Mutating an antibody Fv against a bacterial thiamine-binding protein domain-containing protein

The target was a bacterial thiamine-binding protein domain-containing protein: MAMVAVSISPIGTGETSVSHFVAEAERVLARYPALNYRLDPMFTTIEGDLSTIFAAIQEMHEALVAMGAKRLSTVIKIDDRRDVHHSMDEKVAAVLAKLNGEGASEWE

The starting Fv, with its heavy chain (HC) and light chain (LC) each numbered sequentially, was: VH: QVQLVESGGGVVQPGRSLRLSCAASGFTSDSPLEHWVRQTPDRGLEWVAIINLISGRTFYADSVKGRFTISRDNYKNTLYLQMNSLRAEDTAVYFCARDSIIGGELIGILYWGQGTLVTVSS VL: DIQMTQSPSTLSASVGDRVTITCRASQSVIRNLAWYQQKPGKAPKLLIYKASNLQTGVPSRFSGSGSGTEFTLTISGLQPDDFVTYYCLQYLGIYTFGQGTKVEIK

Co-folded model of the target and the binder:
Amino acid sequence: MAMVAVSISPIGTGETSVSHFVAEAERVLARYPALNYRLDPMFTTIEGDLSTIFAAIQEMHEALVAMGAKRLSTVIKIDDRRDVHHSMDEKVAAVLAKLNGEGASEWE
Amino acid sequence: QVQLVESGGGVVQPGRSLRLSCAASGFTSDSPLEHWVRQTPDRGLEWVAIINLISGRTFYADSVKGRFTISRDNYKNTLYLQMNSLRAEDTAVYFCARDSIIGGELIGILYWGQGTLVTVSS
Amino acid sequence: DIQMTQSPSTLSASVGDRVTITCRASQSVIRNLAWYQQKPGKAPKLLIYKASNLQTGVPSRFSGSGSGTEFTLTISGLQPDDFVTYYCLQYLGIYTFGQGTKVEIK
């Protein structure tokens, strides 16, 4: 299972606002039952099966091209954890516990 | 060991409602994906609905959208299928099912109940 | 929705035979393809996951291959208990089963 941060930026659209492109990308994600996701200011965070995440990202590209995007720039960061499954909330909670000195001297 | 046990099947008239239950036991924290799958001799296995236990999001086969509702009571560890406006074509054996994760990979449905029969006839 | 076409619908064979069952997807499912065995009156049993990975406790005579749109289940050296029904499942998006293959004794 993986946690992925993805940002897809349309290039050369003639507009400064990309909110309608972001909304369409989120509608693509909403069609995947096995994925959990959260829209953040700089990225969308996706959690689930890595193969499914890649298929969703590729479909997001196709959807944006269908909306008139001619060039897309995409940044993907992948945390592919095969030993222990952590949710987005659990990962954030572990960091907060370390900041507050709660529970552990080690990450995890 | 994980065990899934369906109940609530029976004979009902078209247009009526029925609620299926699936009691789960022996679960460790594993995949968050639970399903209903139905089967007839003619059409084989048909996926019906899924709930993601983390997000609470639900999805349905086109054949049941607007009529069926999947839900879960996490306190009782029980999955439900509310079936409204039943039709003759909804006659099937209904299985509850759950995915698993092995070596960090989603493996599809691993755990199945033994099924409960729903018959919709006049 | 991704359509799964499973072939053949029925297959006649003898004990000891090698048989192959095929599933084709209407679009790529990458490797998110599972194979199930179902005996009469029983729930399906997982044989193969992620196209080629053998599930724990499944005999090594079962194997899976393929990726993208075309997948095969191979049974090398059929045993008496193998004359039952098999299904593929794609689990990339909305889950879809093949229509099944009944393996019958010749």

All structures and outcomes here came from computation, not from experiments.

The first mutant was HC N52F/R57S. HC N52 had hydrogen-bonded to target N36 and the P33 backbone, and HC R57 to the backbone of target A30, Y32 and L35. The pair seemed to diminish predicted affinity greatly. No reliable binding pose emerged, probably because phenylalanine cannot form those bonds and serine lacks arginine's reach.

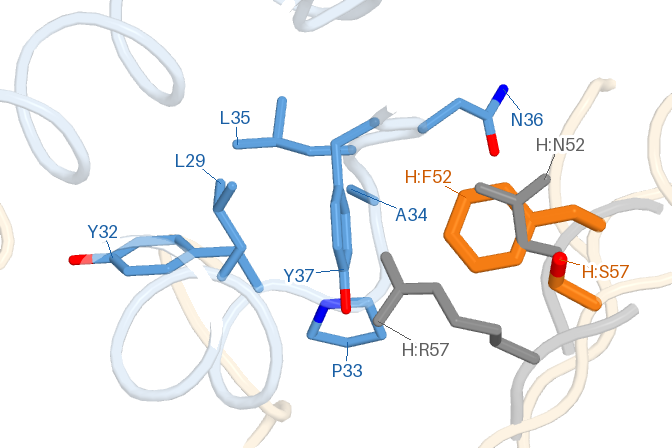
HC N52F/R57S near target P33, L35 and N36, with old side chains gray, new ones orange and target residues blue. Dashes in these pictures mark polar contacts in a single prediction; some don't hold up in repeat predictions, and the text doesn't count them.

Next came HC G103F/L106N with LC I94L, at positions that grazed target R82 and rested against D49 and P33, respectively. Incorporating them was predicted to reduce affinity. The pose shifted, and HC N106 traded packing on target D49 for a backbone hydrogen bond, possibly a poor exchange. The other mutations added no contacts.

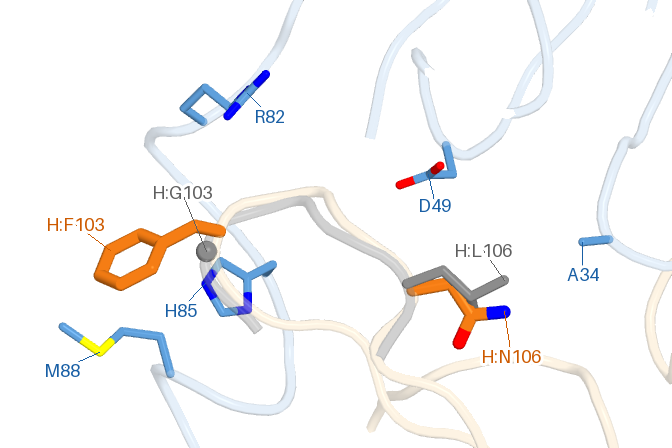
HC G103F/L106N near target D49 and R82, with the old binder overlaid on the new pose.

HC F59M/G104Y replaced a ring lying against target A30, R31 and P33 and a glycine bonded backbone to backbone with target M1. Following these mutations, the modelled Fv bound more weakly. HC Y104 gained a hydrogen bond to target R82, but HC M59 lost target A30 and the pose moved, perhaps to accommodate the tyrosine.

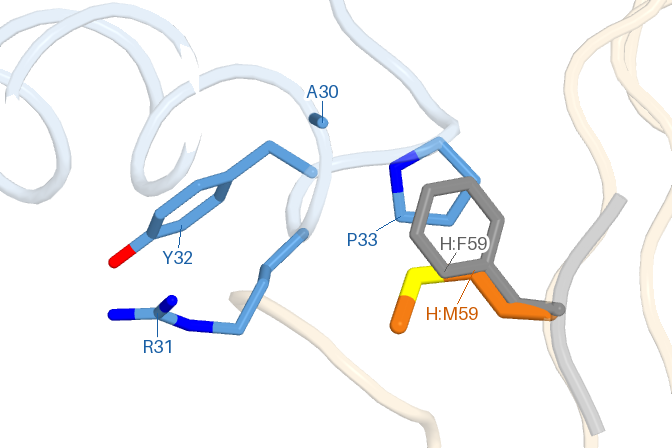
HC F59M near target A30, R31 and P33, with the old binder overlaid on the new pose.

HC I54K/I101W changed isoleucines that touched target N36 and M1, respectively. Benchmarked against the running best, still the starting Fv, this mutant ranked higher for predicted binding and was carried forward. HC K54 formed a salt bridge with target E47, while the broad ring of HC W101 covered target M1, G48 and D49. Either could explain the gain.

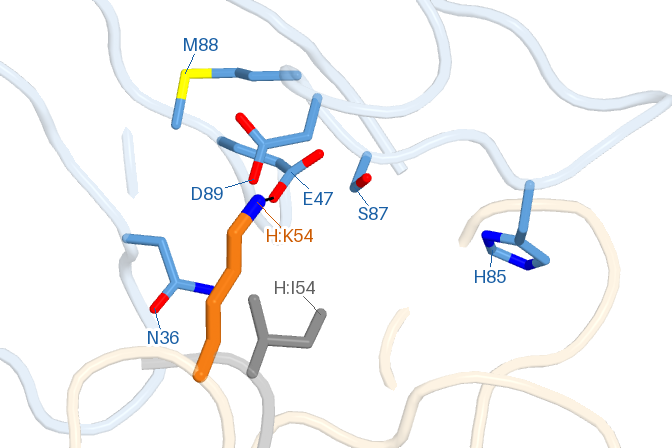
HC I54K near target N36 and E47.

In LC N32M/L92F, the old asparagine had hydrogen-bonded to target D49 and T52, and the leucine had leaned on the target helix at T52 and A55. The computed affinity exceeded that of the running best, and both mutations were kept. LC M32 packed against target D49, and LC F92 additionally reached target Y32. Wider packing may have outweighed the lost hydrogen bonds.

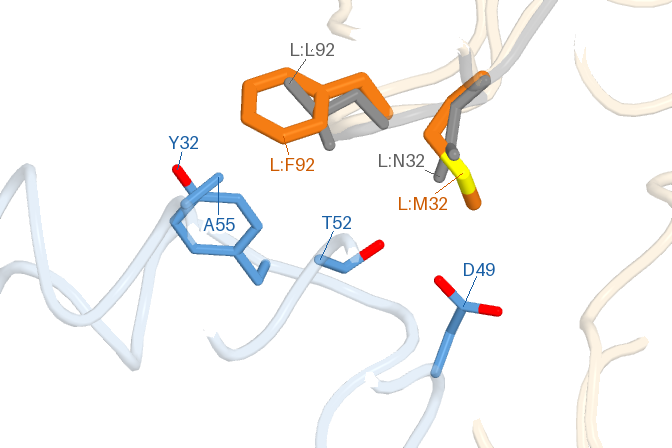
LC N32M/L92F near target Y32, D49, T52 and A55, with the old binder overlaid on the new pose.

HC T28V/F59L with LC I30L altered a threonine skimming target D89, the ring on target P33 and an isoleucine against target S51 and A55. The set appeared to cut predicted affinity sharply. LC L30 no longer reached target A55, and HC N52 lost its bond to target P33, suggesting that shape mattered even among hydrophobic residues.

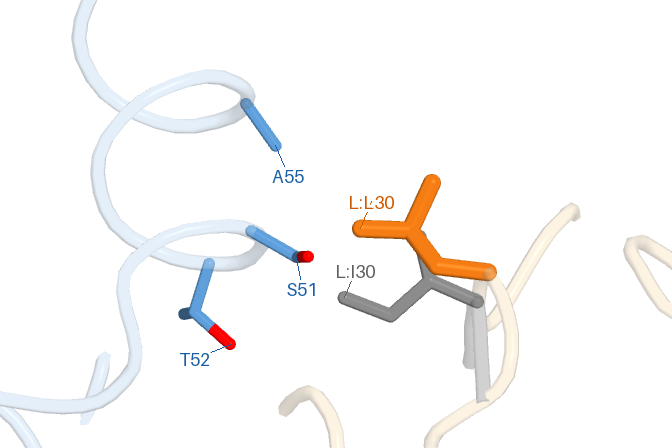
LC I30L near target S51, T52 and A55.

HC F59L/E105Q with LC G93P changed the same ring, a glutamate salt-bridged to target R82 and a glycine just reaching target P33. These mutations were expected to reduce affinity greatly. HC Q105 merely packed against target R82, and LC P93 met target Y32. The lost charge, proline's rigidity or the recurring HC F59L could each have been responsible.

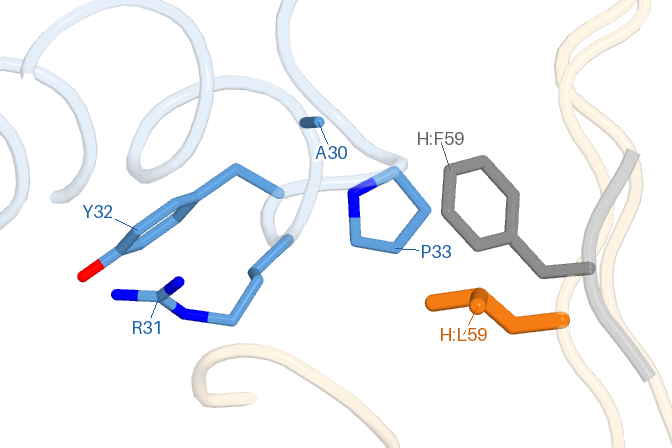
HC F59L near target A30 through P33.

HC L33H/G104S with LC G93K replaced a leucine on target A34 and the glycines beside target M1 and P33. Afterward, the Fv was predicted to bind more weakly. HC S104 hydrogen-bonded to target D80 and R82, and LC K93 paired with target E59 but sat near the positive R31. That repulsion, plus the loss of HC I50 and HC N52 contacts with target P33, may have outweighed the new bonds.

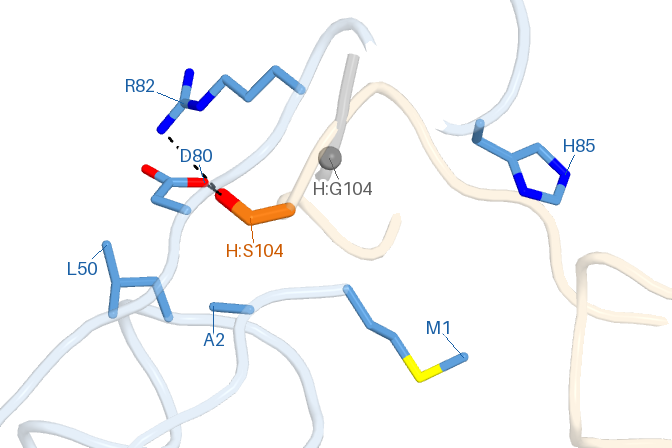
HC G104S near target M1, A2, D80 and R82.

HC K54H/W101H/G103D changed the lysine paired with target E47, the tryptophan over target M1, G48 and D49, and a glycine that now had a backbone bond to target R82. Against the running best, it ranked far lower for predicted binding. The salt bridge and backbone bond disappeared, and the smaller HC H101 reached only target M1. These losses probably added up.

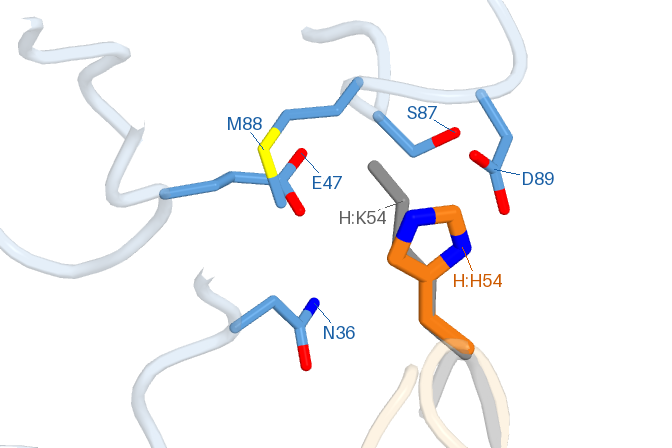
HC K54H near target N36 and E47.

HC W101E/G103F revisited that tryptophan and glycine. Its computed affinity trailed that of the running best. HC E101 kept only target M1, and HC F103 hardly met target R82. Glutamate was probably a poor substitute for a broad ring beside the acidic target D49.

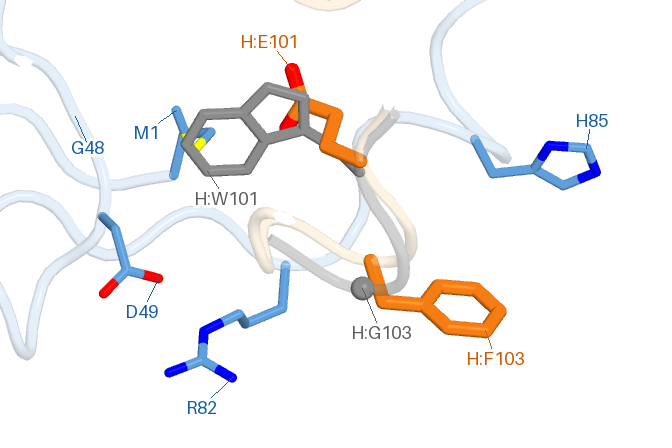
HC W101E/G103F near target M1, G48, D49 and R82.

HC L33R with LC M32L swapped residues resting on target A34 and D49, respectively. The pair seemed to diminish modelled affinity severely, and no dependable pose was found. Arginine may have been too long and polar for the small alanine patch, though there were no contacts to confirm this.

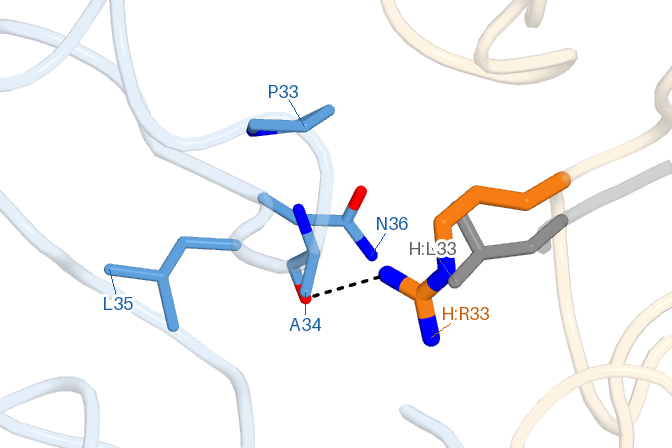
HC L33R near target P33 through N36.

HC S29F/K54I/G104S changed a serine grazing target E90, the lysine paired with target E47 and the glycine bonded to target M1. Incorporating them was predicted to boost affinity, making this the running best. In a shifted pose, HC F29 lay on the target helix at V92 and L96. The restored HC I54 nestled among target M1, N36, V95 and W107, and HC S104 hydrogen-bonded to target D80 and R82. New hydrophobic packing plausibly more than repaid the lost salt bridges to target E47 and R82, although no mutation was tested alone.

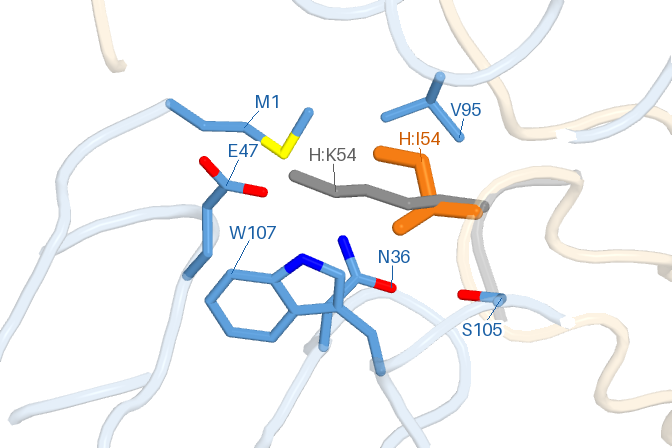
HC K54I near target M1, N36, V95 and W107, with the old binder overlaid on the new pose.

HC W101I with LC F92L removed one ring covering target M1, G48, D49 and M88 and another covering target Y32, T52 and A55. Following this change, the modelled Fv bound more weakly. HC I101 held only target M1, and LC L92 lost target A55, suggesting that smaller side chains could not span these surfaces.

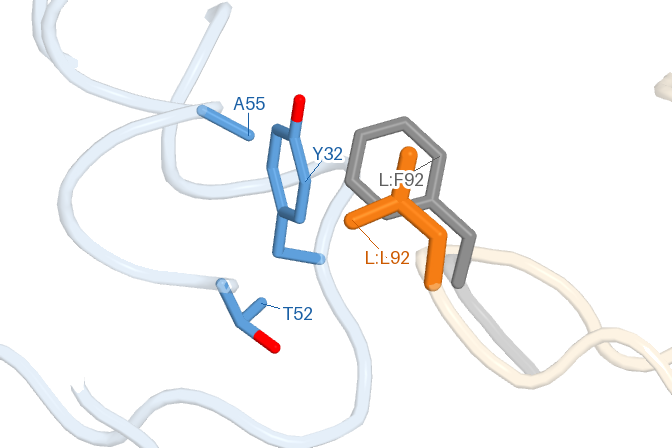
LC F92L near target Y32, T52 and A55.

HC I54Q/L106R replaced the isoleucine against target V95 and W107 and the leucine on target D49. Compared with the running best, it ranked much lower for computed binding. HC R106 gained a salt bridge to target D49, but HC Q54 made only glancing contacts. Polar glutamine likely suited that largely hydrophobic site poorly.

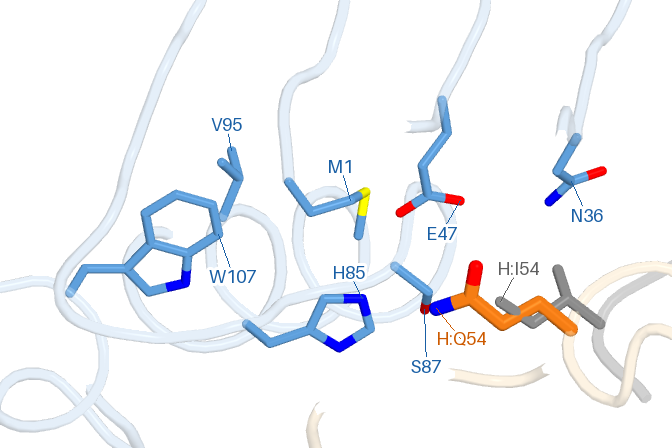
HC I54Q near target M1, N36, V95 and W107.

HC F29N with LC F92T exchanged the phenylalanines on target V92 and L96 and on target Y32, T52 and A55. The predicted affinity fell far short of the running best's. Neither small polar residue held much contact, and HC I54 lost target V95 and W107, hinting that neighboring hydrophobic contacts supported each other.

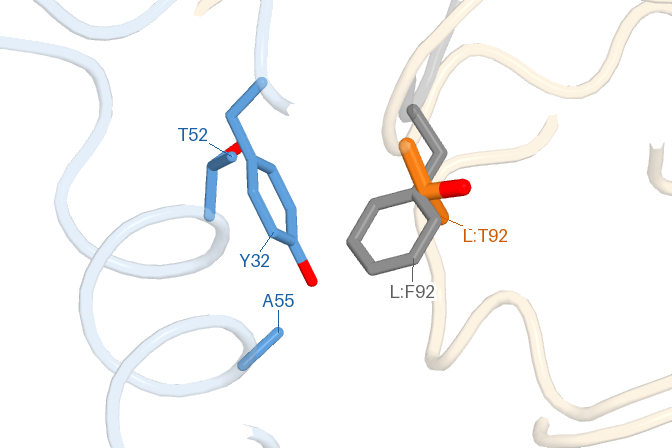
LC F92T near target Y32, T52 and A55.

HC L53E/L106F with LC F92W altered a leucine brushing target V95, L96 and L99, the leucine on target D49 and the ring by target T52. Together they appeared to diminish predicted affinity greatly and left no trustworthy pose. A charge beside a hydrophobic helix or crowding by larger rings might explain it.

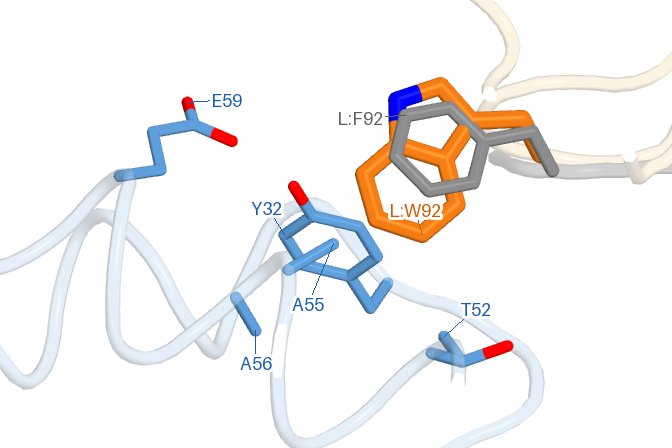
LC F92W near target Y32, T52, A55 and E59.

HC F29S with LC F92L again replaced the rings on the target's V92 and T52 helices. Incorporating them was expected to reduce affinity. HC S29 made no lasting contact, LC L92 lost target A55, and HC I54 again lost target V95 and W107. This fitted the idea that HC F29 helped hold that patch together.

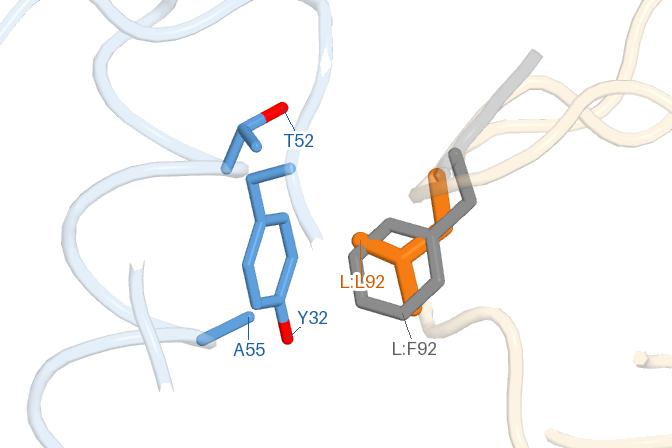
LC F92L beside target Y32, T52 and A55.

HC I54Y/F59Y/L106E changed residues touching the target's V95 and W107 patch, P33 and D49, respectively. With these mutations, the Fv was predicted to bind far more weakly. The pose shifted, HC Y54 ended up on target S87, and HC E106 sat near the likewise negative target D49. Excess bulk and charge repulsion were both plausible causes.

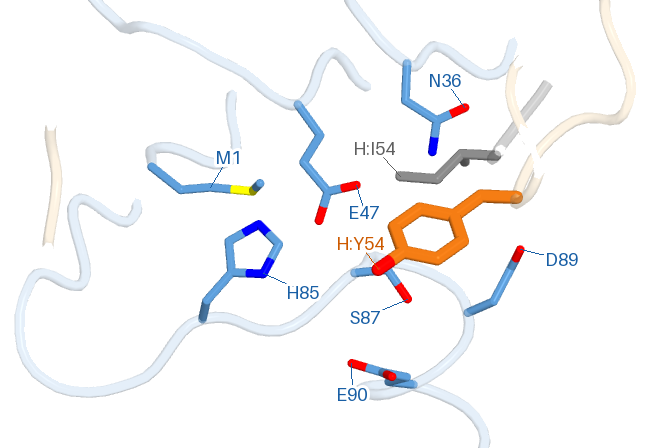
HC I54Y near target M1, N36 and S87.

The best design overall carried HC S29F/I101W/G104S and LC N32M/L92F, with HC position 54 back at isoleucine. It ranked far above the start for predicted binding: VH: QVQLVESGGGVVQPGRSLRLSCAASGFTFDSPLEHWVRQTPDRGLEWVAIINLISGRTFYADSVKGRFTISRDNYKNTLYLQMNSLRAEDTAVYFCARDSWIGSELIGILYWGQGTLVTVSS VL: DIQMTQSPSTLSASVGDRVTITCRASQSVIRMLAWYQQKPGKAPKLLIYKASNLQTGVPSRFSGSGSGTEFTLTISGLQPDDFVTYYCLQYFGIYTFGQGTKVEIK

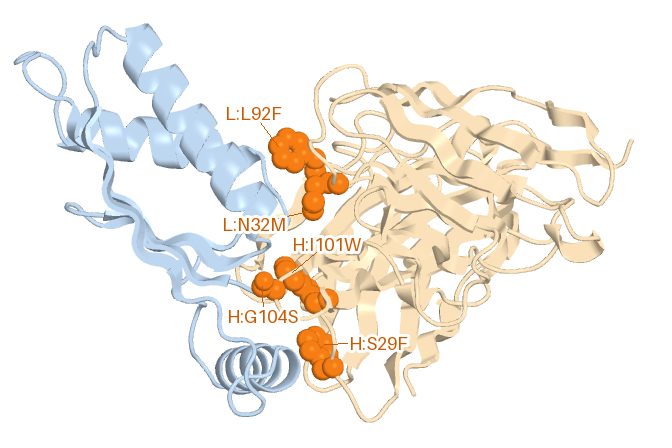
The final complex, with the target pale blue, the binder pale orange and side chains that differ from the start as orange spheres.

The predictions favored broad hydrophobic packing against this target, though every mutation was judged in combination with others. They preferred phenylalanine at HC 29 for target V92 and L96, isoleucine at HC 54 for target V95 and W107 in the final pose, tryptophan at HC 101 for target M1, G48 and D49, and phenylalanine at LC 92 for target Y32, T52 and A55. Polar residues belonged where they had partners: HC N52 and HC R57 along target A30 through N36, HC S104 by target D80 and R82, and LC K50 opposite target D49.

The predictions also favored keeping the nonpolar HC L33, HC F59 and HC L106. They argued against shrinking the aromatic anchors, placing acids beside target D49 or the hydrophobic helix around L96, and giving up established packing for an extra hydrogen bond or salt bridge.